User: The site on arabinose 5-phosphate isomerase KpsF mixes aromatic and aliphatic side chains with lysines and acids. How can an antibody cover the greasy parts while accommodating the charges beside them?

Target: MIKSIMNSGVVTIKLEDTIKKALDIMNKKKINGTPVVNDERKLVGMLVKADIYRFLMEEGHYDTCPVDWVMTKKVITAKEDESIMEVAKRIRENDIIAIPIENKENKVIGIVSVEDLISYFIEKYQD

Starting antibody Fv: VH: QVQLVQSGAEVKKPGASVKVSCKASGYTFTDHDMHWVRQAPGQGLEWMGYIFPETGFAKYNEKFKGKATMTSDTSASTAYMELSSLRSDDTAVYYCARDARPKPTLAYWGQGTTVTVSS VL: DIVMTQSPSTLSASVGDRVTITCKASQSVLIHVAWYQQKPGKAPKLLISDGKKLQSGVPSRFSGSGSGTEFTLTISSLQPDDFATYFCQQILKVPLTFGQGTKLEIK

Predicted starting complex, target first:
């Protein structure tokens, strides 16, 4: 089950946070993407560095703008009880680099990256 | 080509509820936030909140939490705003308006729906 | 909440006049102000975004300026069609508050 390999210490941000704050957090934590949550920690978006940099390249776009303006709102997710293979296929089929893991209440409880999946498959097929 | 067509005027008694509709056309309904704005008679504009139709996520002006409920029907390309426990000071014109993504600038507006609350 | 205060509340002017409407924010909103025109019985119409960006189809006699806490809408030579109520709105922080409006009347 995907729950067994997910990162449960998920760094999250709020849609009202500035892009600057989000970049500072991602740089300090050395991550390239993070879930965006509401006050109830329910998933409302996904923010990745590539989207931030693309946004900032346009005139009139600043790192003081809210995350809400840049985040992906149609987020591809997985449930905690899905199989590792099903989640790996979903990541590959949708050309994403990480997927938030939700509980039944739509709260973010973890994240799985391509790196996490690579590490799992290396360990599984070692030797 | 973007059009927002709202439901007709409503007259309600205090304590009732009303559900205003906003049918969208000329764009992909699920790609944009739909905002709601209120204008009481002879008054200015008041932002009520928005809904993102694809997920149903709504962000409310705190003033309207518990009063307003925003929903959408993606198969009908229609946004809804329901007002509960109507009072006479809920009498207003209610507008839907679509953002100009990525920023929440209100580029397209419905014609407005007059809600009158009287005894 | 960020309060947007417009001045004047009512402005009387003649066709051909240059008029200026001011909007002050209670805290900095950087460039993130929109201006709307509303005629009686009609929905508002977006005129300007980002403090100065003129929307498609809006006459060039309309212009916007300002950043931070003070913004202006200028009509360089009033036309009969310009007599209406004008609203500013900050779009940076929820709730996305409007100014109280400026009614532009014929003198």
């Amino acid at each position: 089950m995907i729950k067994s390999i997910m990162n449960s210490g998920v760094v999250t941000i709020k849609l009202e946070d500035t892009i600057k704050k989000a970049l500072d957090i991602m740089n300090k934590k050395k991550i390239n993407g993070t879930p965006v949550v509401n006050d109830e920690r329910k998933l409302v978006g996904m923010l990745v560095k590539a989207d931030i940099y693309r946004f900032l390249m346009e005139e009139g776009h600043y790192d003081t703008c809210p995350v809400d303006w840049v985040m992906t709102k149609k987020v591809i997710t997985a449930k905690e009880d899905e199989s590792i293979m099903e989640v790996a296929k979903r990541i590959r089929e949708n050309d994403i680099i990480a997927i938030p893991i939700e509980n039944k209440e739509n709260k973010v409880i973890g994240i799985v990256s391509v790196e996490d999946l690579i590490s799992y498959f290396i360990e599984k097929y070692q030797d | 080509q973007v059009q927002l067509v709202q439901s007709g005027a409503e007259v309600k008694k205090p304590g009732a509820s009303v559900k205003v509709s906003c049918k969208a056309s000329g764009y992909t309904f699920t790609d944009h936030d739909m905002h709601w704005v209120r204008q009481a008679p002879g008054q200015g504009l008041e932002w009520m909140g928005y809904i993102f139709p694809e997920t149903g996520f709504a962000k409310y002006n705190e003033k309207f939490k518990g009063k307003a409920t925003m929903t959408s029907d993606t198969s009908a390309s229609t946004a809804y705003m329901e007002l509960s426990s109507l009072r006479s000071d809920d009498t207003a014109v209610y507008y839907c308006a679509r953002d100009a993504r990525p920023k929440p600038t209100l580029a397209y507006w419905g014609q407005g729906t007059t809600v009158t609350v009287s005894s | 909440d960020i309060v947007m205060t417009q001045s004047p509340s009512t402005l009387s002017a003649s066709v051909g006049d240059r008029v200026t409407i001011t909007c002050k924010a209670s805290q900095s909103v950087l460039i993130h102000v929109a201006w709307y025109q509303q005629k009686p019985g009609k929905a508002p119409k977006l005129l300007i975004s980002d403090g100065k960006k003129l929307q498609s189809g809006v006459p060039s006699r309309f212009s916007g300026s300002g950043s931070g806490t003070e913004f202006t809408l200028t009509i360089s030579s009033l036309q009969p069609d310009d007599f209406a109520t004008y609203f500013c709105q900050q779009i940076l922080k929820v709730p996305l508050t409007f100014g109280q409006g400026t009614k532009l009347e014929i003198k």

Model: Nonpolar groups generally benefit from burial, while charges need water or a partner. In the starting model, acids from the heavy chain (HC) meet target Lys73 and Lys74, and both HC and the light chain (LC) contact target Trp69. Each chain is numbered sequentially. All structures and binding effects here are computed, not measured.

User: What happens to binding with HC aspartate 31 to tyrosine plus HC proline 102 to phenylalanine?

Model: It is predicted to fall sharply against the parent, meaning the best design so far. In the parent, HC Asp31 forms a salt bridge with target Lys74, and HC Pro102 rests against target Phe55. The variant cannot be placed reliably. Lost charge pairing or added bulk could be responsible, and both mutations are dropped.

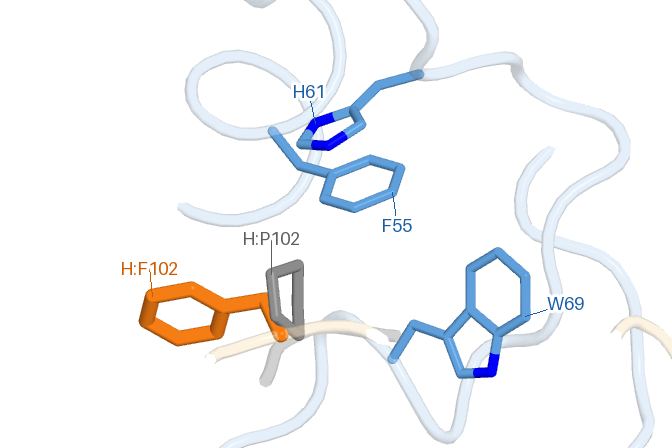
HC proline 102 to phenylalanine, overlaid on the parent's pose, with the old side chain gray, the new one orange, and target Phe55, His61 and Trp69 blue. The close-ups each come from a single predicted structure, whose polar contacts are dashed; the text counts only contacts that most of the models share.

User: Does HC aspartate 33 to asparagine tend to improve or spoil binding?

Model: It is expected to spoil it badly, so the parent stays. HC Asp33 pairs with target Lys73, whereas the variant has no dependable binding mode. Asparagine is similar in size but neutral, which suggests that the charge matters.

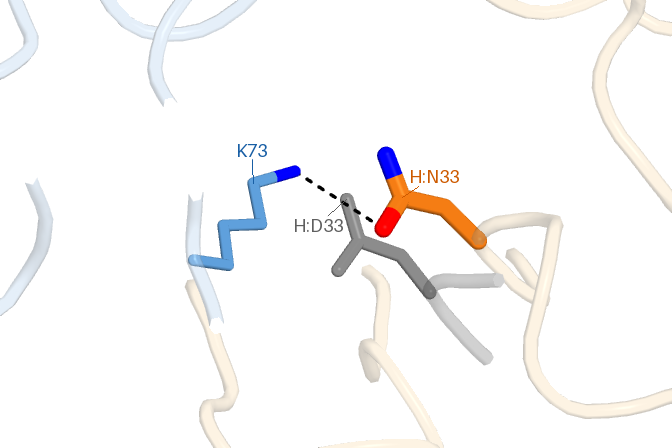
HC aspartate 33 to asparagine, beside target Lys73.

User: Sort LC histidine 32 to phenylalanine: stronger binder, weaker binder or no change.

Model: A stronger binder in the prediction, and the new parent. The histidine contacts target Trp69, while phenylalanine also reaches target Tyr62 and Cys65. A less polar ring plausibly suits this hydrophobic patch.

Neighbors adjust too. LC Leu30 now meets target Tyr62, and LC Leu92 meets target Trp69. HC Lys103 shifts its hydrogen bond from the target's Gly60 backbone to its His61, and HC Pro102 eases away from target Phe55.

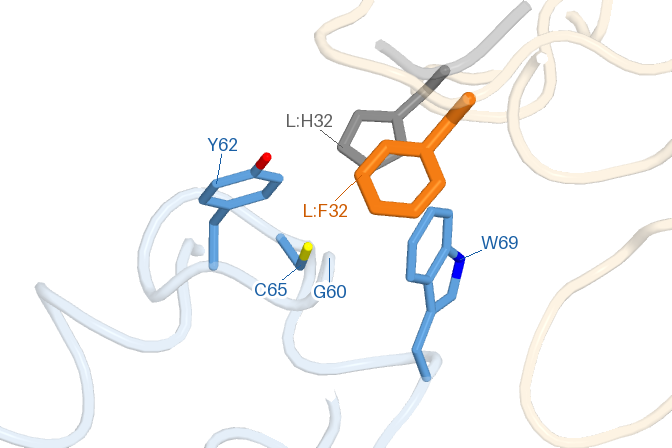
LC histidine 32 to phenylalanine, among target Gly60, Tyr62, Cys65 and Trp69.

User: Briefly, what is the binding consequence of HC aspartate 33 to glycine?

Model: A steep predicted decline, so aspartate stays. Glycine removes the side chain that pairs with target Lys73, and no convincing complex emerges. Together with the asparagine result, this points to a need for the carboxylate.

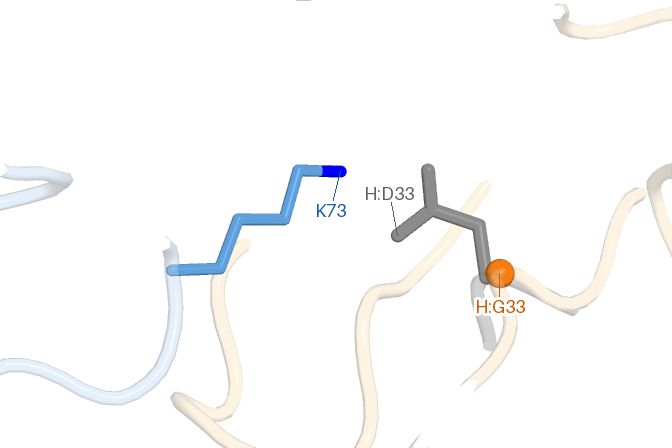
HC aspartate 33 to glycine, overlaid on the parent's pose near target Lys73.

User: What happens with HC proline 102 to leucine?

Model: Modelled binding goes far down, and the parent stands. The proline only grazes target Phe55 and Trp69, yet leucine leaves the antibody's placement uncertain. Such light contacts hardly explain the loss. Proline restricts the backbone, so it may hold the third HC binding loop in shape.

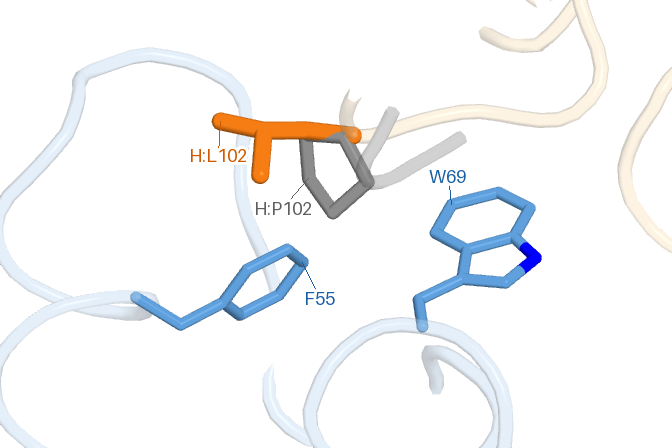
HC proline 102 to leucine, overlaid on the parent's pose near target Phe55 and Trp69.

User: Does HC phenylalanine 57 to tryptophan, with LC phenylalanine 32 to isoleucine, improve or spoil binding?

Model: The pair is predicted to spoil it severely and is discarded. HC Trp57 keeps the contacts with target Leu15 and Val44 and adds target Asn38. LC Ile32 retains target Trp69 but loses the target's Tyr62 and Cys65. The hydrogen bond from HC Lys103 to target His61 also goes, as does the packing of LC Ile91 against target Trp69. Poorer coverage of the aromatic patch is a plausible cause, though the larger HC ring may contribute.

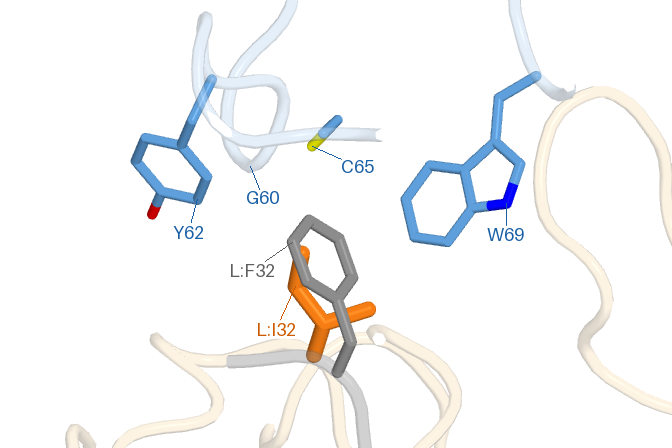
LC phenylalanine 32 to isoleucine, with target Gly60, Tyr62, Cys65 and Trp69.

User: Which bin takes HC glutamate 54 to glycine: stronger, weaker or unchanged?

Model: Stronger, as computed, so this becomes the parent. The glutamate lies against target Lys74 without a salt bridge, and glycine scarcely reaches that lysine. The contacts do not explain the gain. Perhaps glycine relaxes the loop or avoids the cost of partly burying an acid.

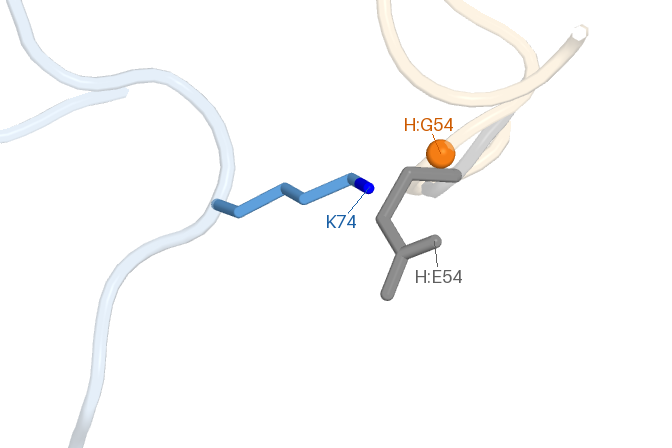
HC glutamate 54 to glycine, beside target Lys74.

User: Sum up HC proline 102 to tryptophan.

Model: A large decline in predicted binding, so proline remains. In the parent it just brushes target Trp69, while the tryptophan settles against target Phe55. That aromatic contact apparently cannot make up for replacing a compact, rigid residue.

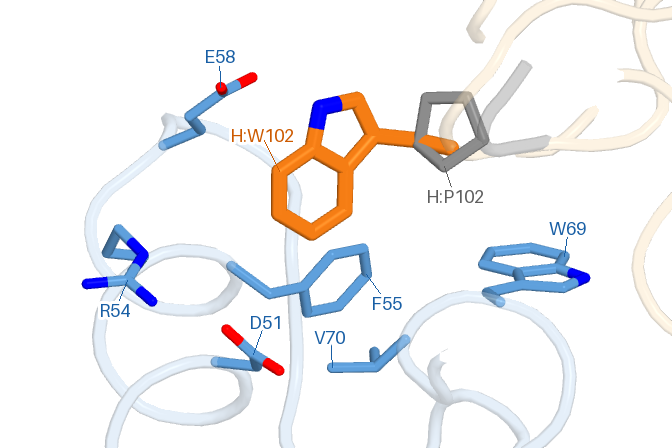
HC proline 102 to tryptophan, with target residues including Arg54, Phe55 and Trp69.

User: Where does binding go with LC phenylalanine 32 to alanine?

Model: Down, in the model, and phenylalanine is kept. Its ring spans target Tyr62, Cys65 and Trp69, while alanine's methyl group only skims the tryptophan. A salt bridge appears between LC Lys52 and target Glu59, but seems insufficient to replace the lost packing.

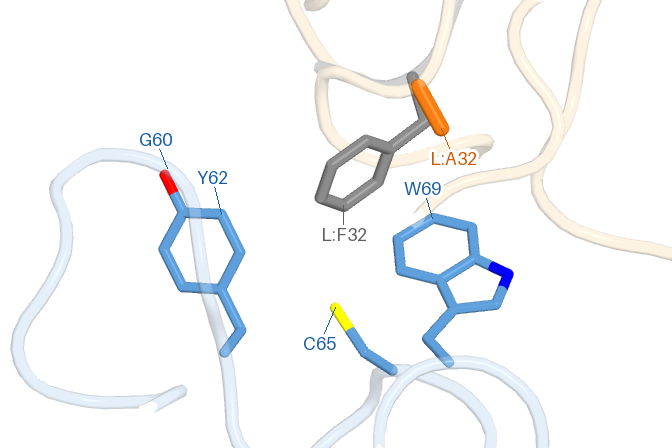
LC phenylalanine 32 to alanine, facing target Gly60, Tyr62, Cys65 and Trp69.

User: Does LC leucine 30 to isoleucine, with LC valine 94 to methionine, tend to help or hurt?

Model: It is expected to help binding, and both mutations enter the parent. LC Ile30 lies against target Tyr62, as leucine does. LC Val94 has no consistent target contact, while methionine lightly touches target Asp68. Meanwhile, HC Tyr50 loses its hydrogen bond to that aspartate. These contacts offer no clear explanation, and neither mutation can be credited alone.

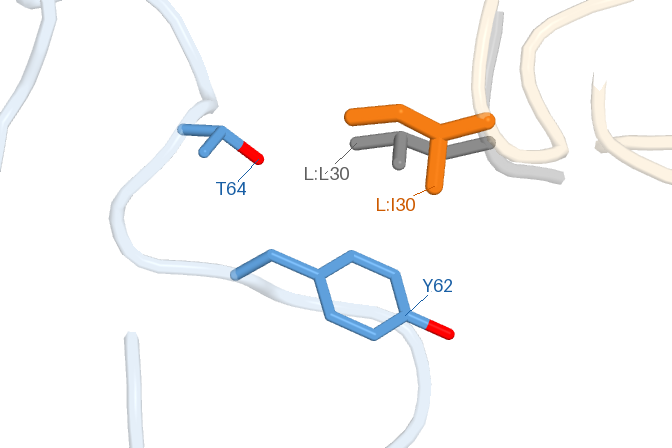
LC leucine 30 to isoleucine, near target Tyr62 and Thr64.

User: Classify HC proline 102 to leucine plus LC phenylalanine 32 to tryptophan: stronger, weaker or no change?

Model: Much weaker by prediction, so neither is retained. HC Pro102 sits against target Trp69 in this parent, and leucine makes only glancing contact. LC Trp32 keeps target Cys65 and Trp69 but trades the target's Tyr62 for its Gly60, and LC Ile31 also loses that tyrosine. Since the leucine is already unfavorable alone, the effect of the tryptophan remains unresolved.

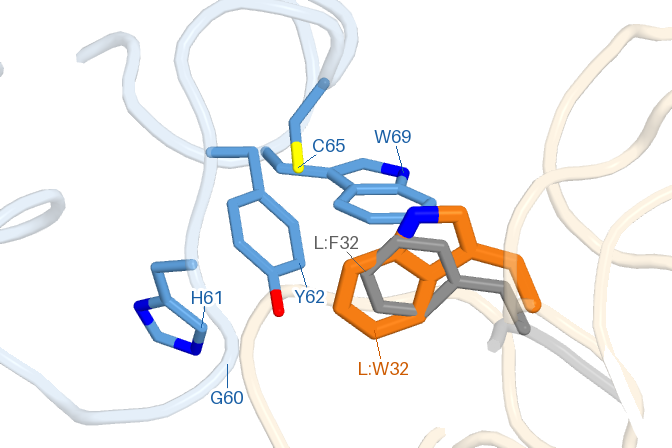
LC phenylalanine 32 to tryptophan, among target Gly60, His61, Tyr62, Cys65 and Trp69.

User: Give a short verdict on HC aspartate 31 to asparagine with HC proline 102 to phenylalanine.

Model: A decline in computed binding, leaving the parent unchanged. The salt bridge to target Lys74 becomes a hydrogen bond from HC Asn31, and HC Phe102 keeps little of proline's packing against target Trp69. Either change could be costly, and this variant does not separate them.

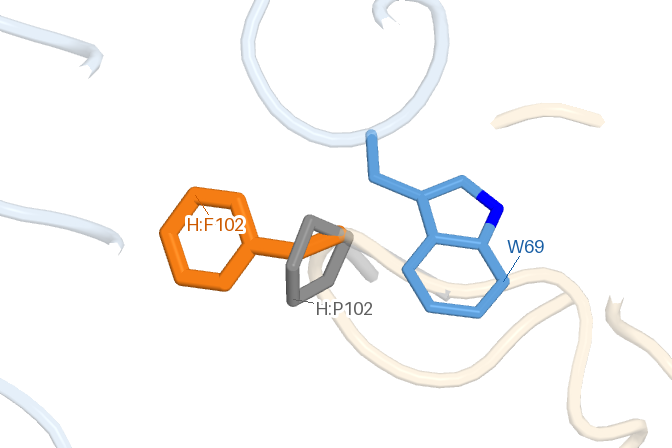
HC proline 102 to phenylalanine, beside target Trp69.

User: What happens when LC phenylalanine 32 to alanine is made in the current parent?

Model: Predicted binding goes down again, and the ring stays. Packing against target Tyr62, Cys65 and Trp69 shrinks to a faint touch on the tryptophan, this time with no new salt bridge. The same result in two backgrounds supports a role for the ring in filling this patch.

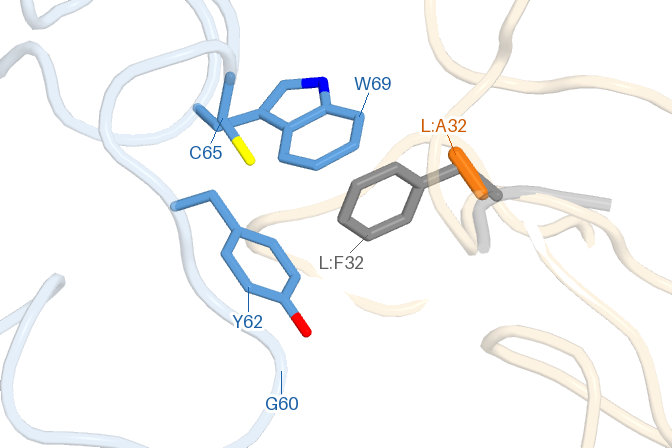
LC phenylalanine 32 to alanine, with target Gly60, Tyr62, Cys65 and Trp69.

User: Does LC methionine 94 to histidine improve or spoil binding?

Model: It seems to do neither in the prediction, so methionine stays. Methionine grazes target Asp68, and histidine grazes both that residue and target Leu15. The position probably lies at the rim, where either side chain fits.

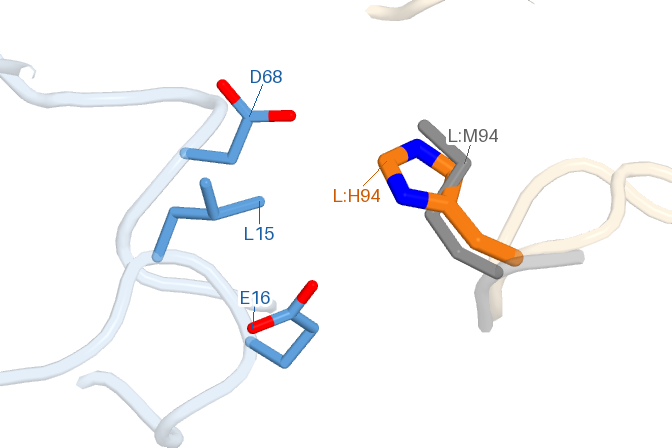
LC methionine 94 to histidine, near target Leu15, Glu16 and Asp68.

User: Which design is best overall?

Model: The one combining HC glutamate 54 to glycine, LC leucine 30 to isoleucine, LC histidine 32 to phenylalanine and LC valine 94 to methionine. It is predicted to bind far better than the starting antibody, with a confidently modelled interface.

Final sequence: VH: QVQLVQSGAEVKKPGASVKVSCKASGYTFTDHDMHWVRQAPGQGLEWMGYIFPGTGFAKYNEKFKGKATMTSDTSASTAYMELSSLRSDDTAVYYCARDARPKPTLAYWGQGTTVTVSS VL: DIVMTQSPSTLSASVGDRVTITCKASQSVIIFVAWYQQKPGKAPKLLISDGKKLQSGVPSRFSGSGSGTEFTLTISSLQPDDFATYFCQQILKMPLTFGQGTKLEIK

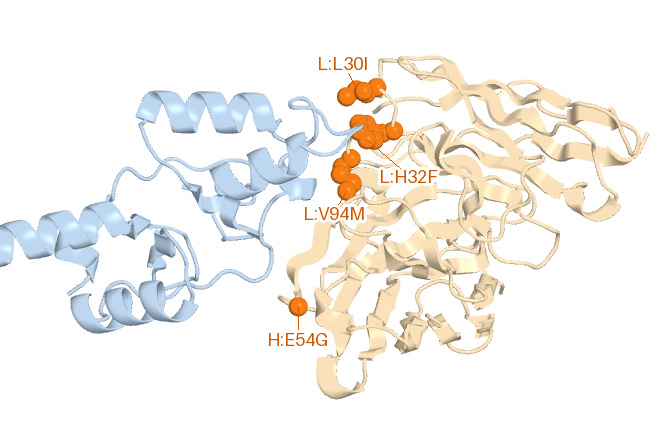
The whole final complex, with the target pale blue, the antibody pale orange and the side chains that differ from the start as orange spheres.

User: What does this target want from a binder?

Model: The predictions favor acids facing its lysines and close nonpolar packing over its aromatic patch. HC Asp33 pairs with target Lys73, and HC Asp31 with target Lys74, although Asp31's contribution is never isolated. HC Phe52 lies along both lysines, and HC Thr30 hydrogen bonds to target Lys74.

At the patch, phenylalanine is the favored residue at LC 32, spanning target Tyr62, Cys65 and Trp69. HC Pro102, HC Lys103, HC Pro104 and LC Ile91 surround that tryptophan, with the lysine also hydrogen bonding to target His61. LC Ile30 and LC Ile31 cover target Tyr62, while HC Phe57 covers target Leu15 and Val44.

The models prefer glycine to glutamate at HC 54, so an acid merely near a lysine need not help, and they tolerate methionine or histidine at LC 94. They argue against removing the charge at HC 33, shrinking the ring at LC 32 to a small aliphatic group, or replacing HC Pro102 with a bulky side chain, even one that makes a new contact.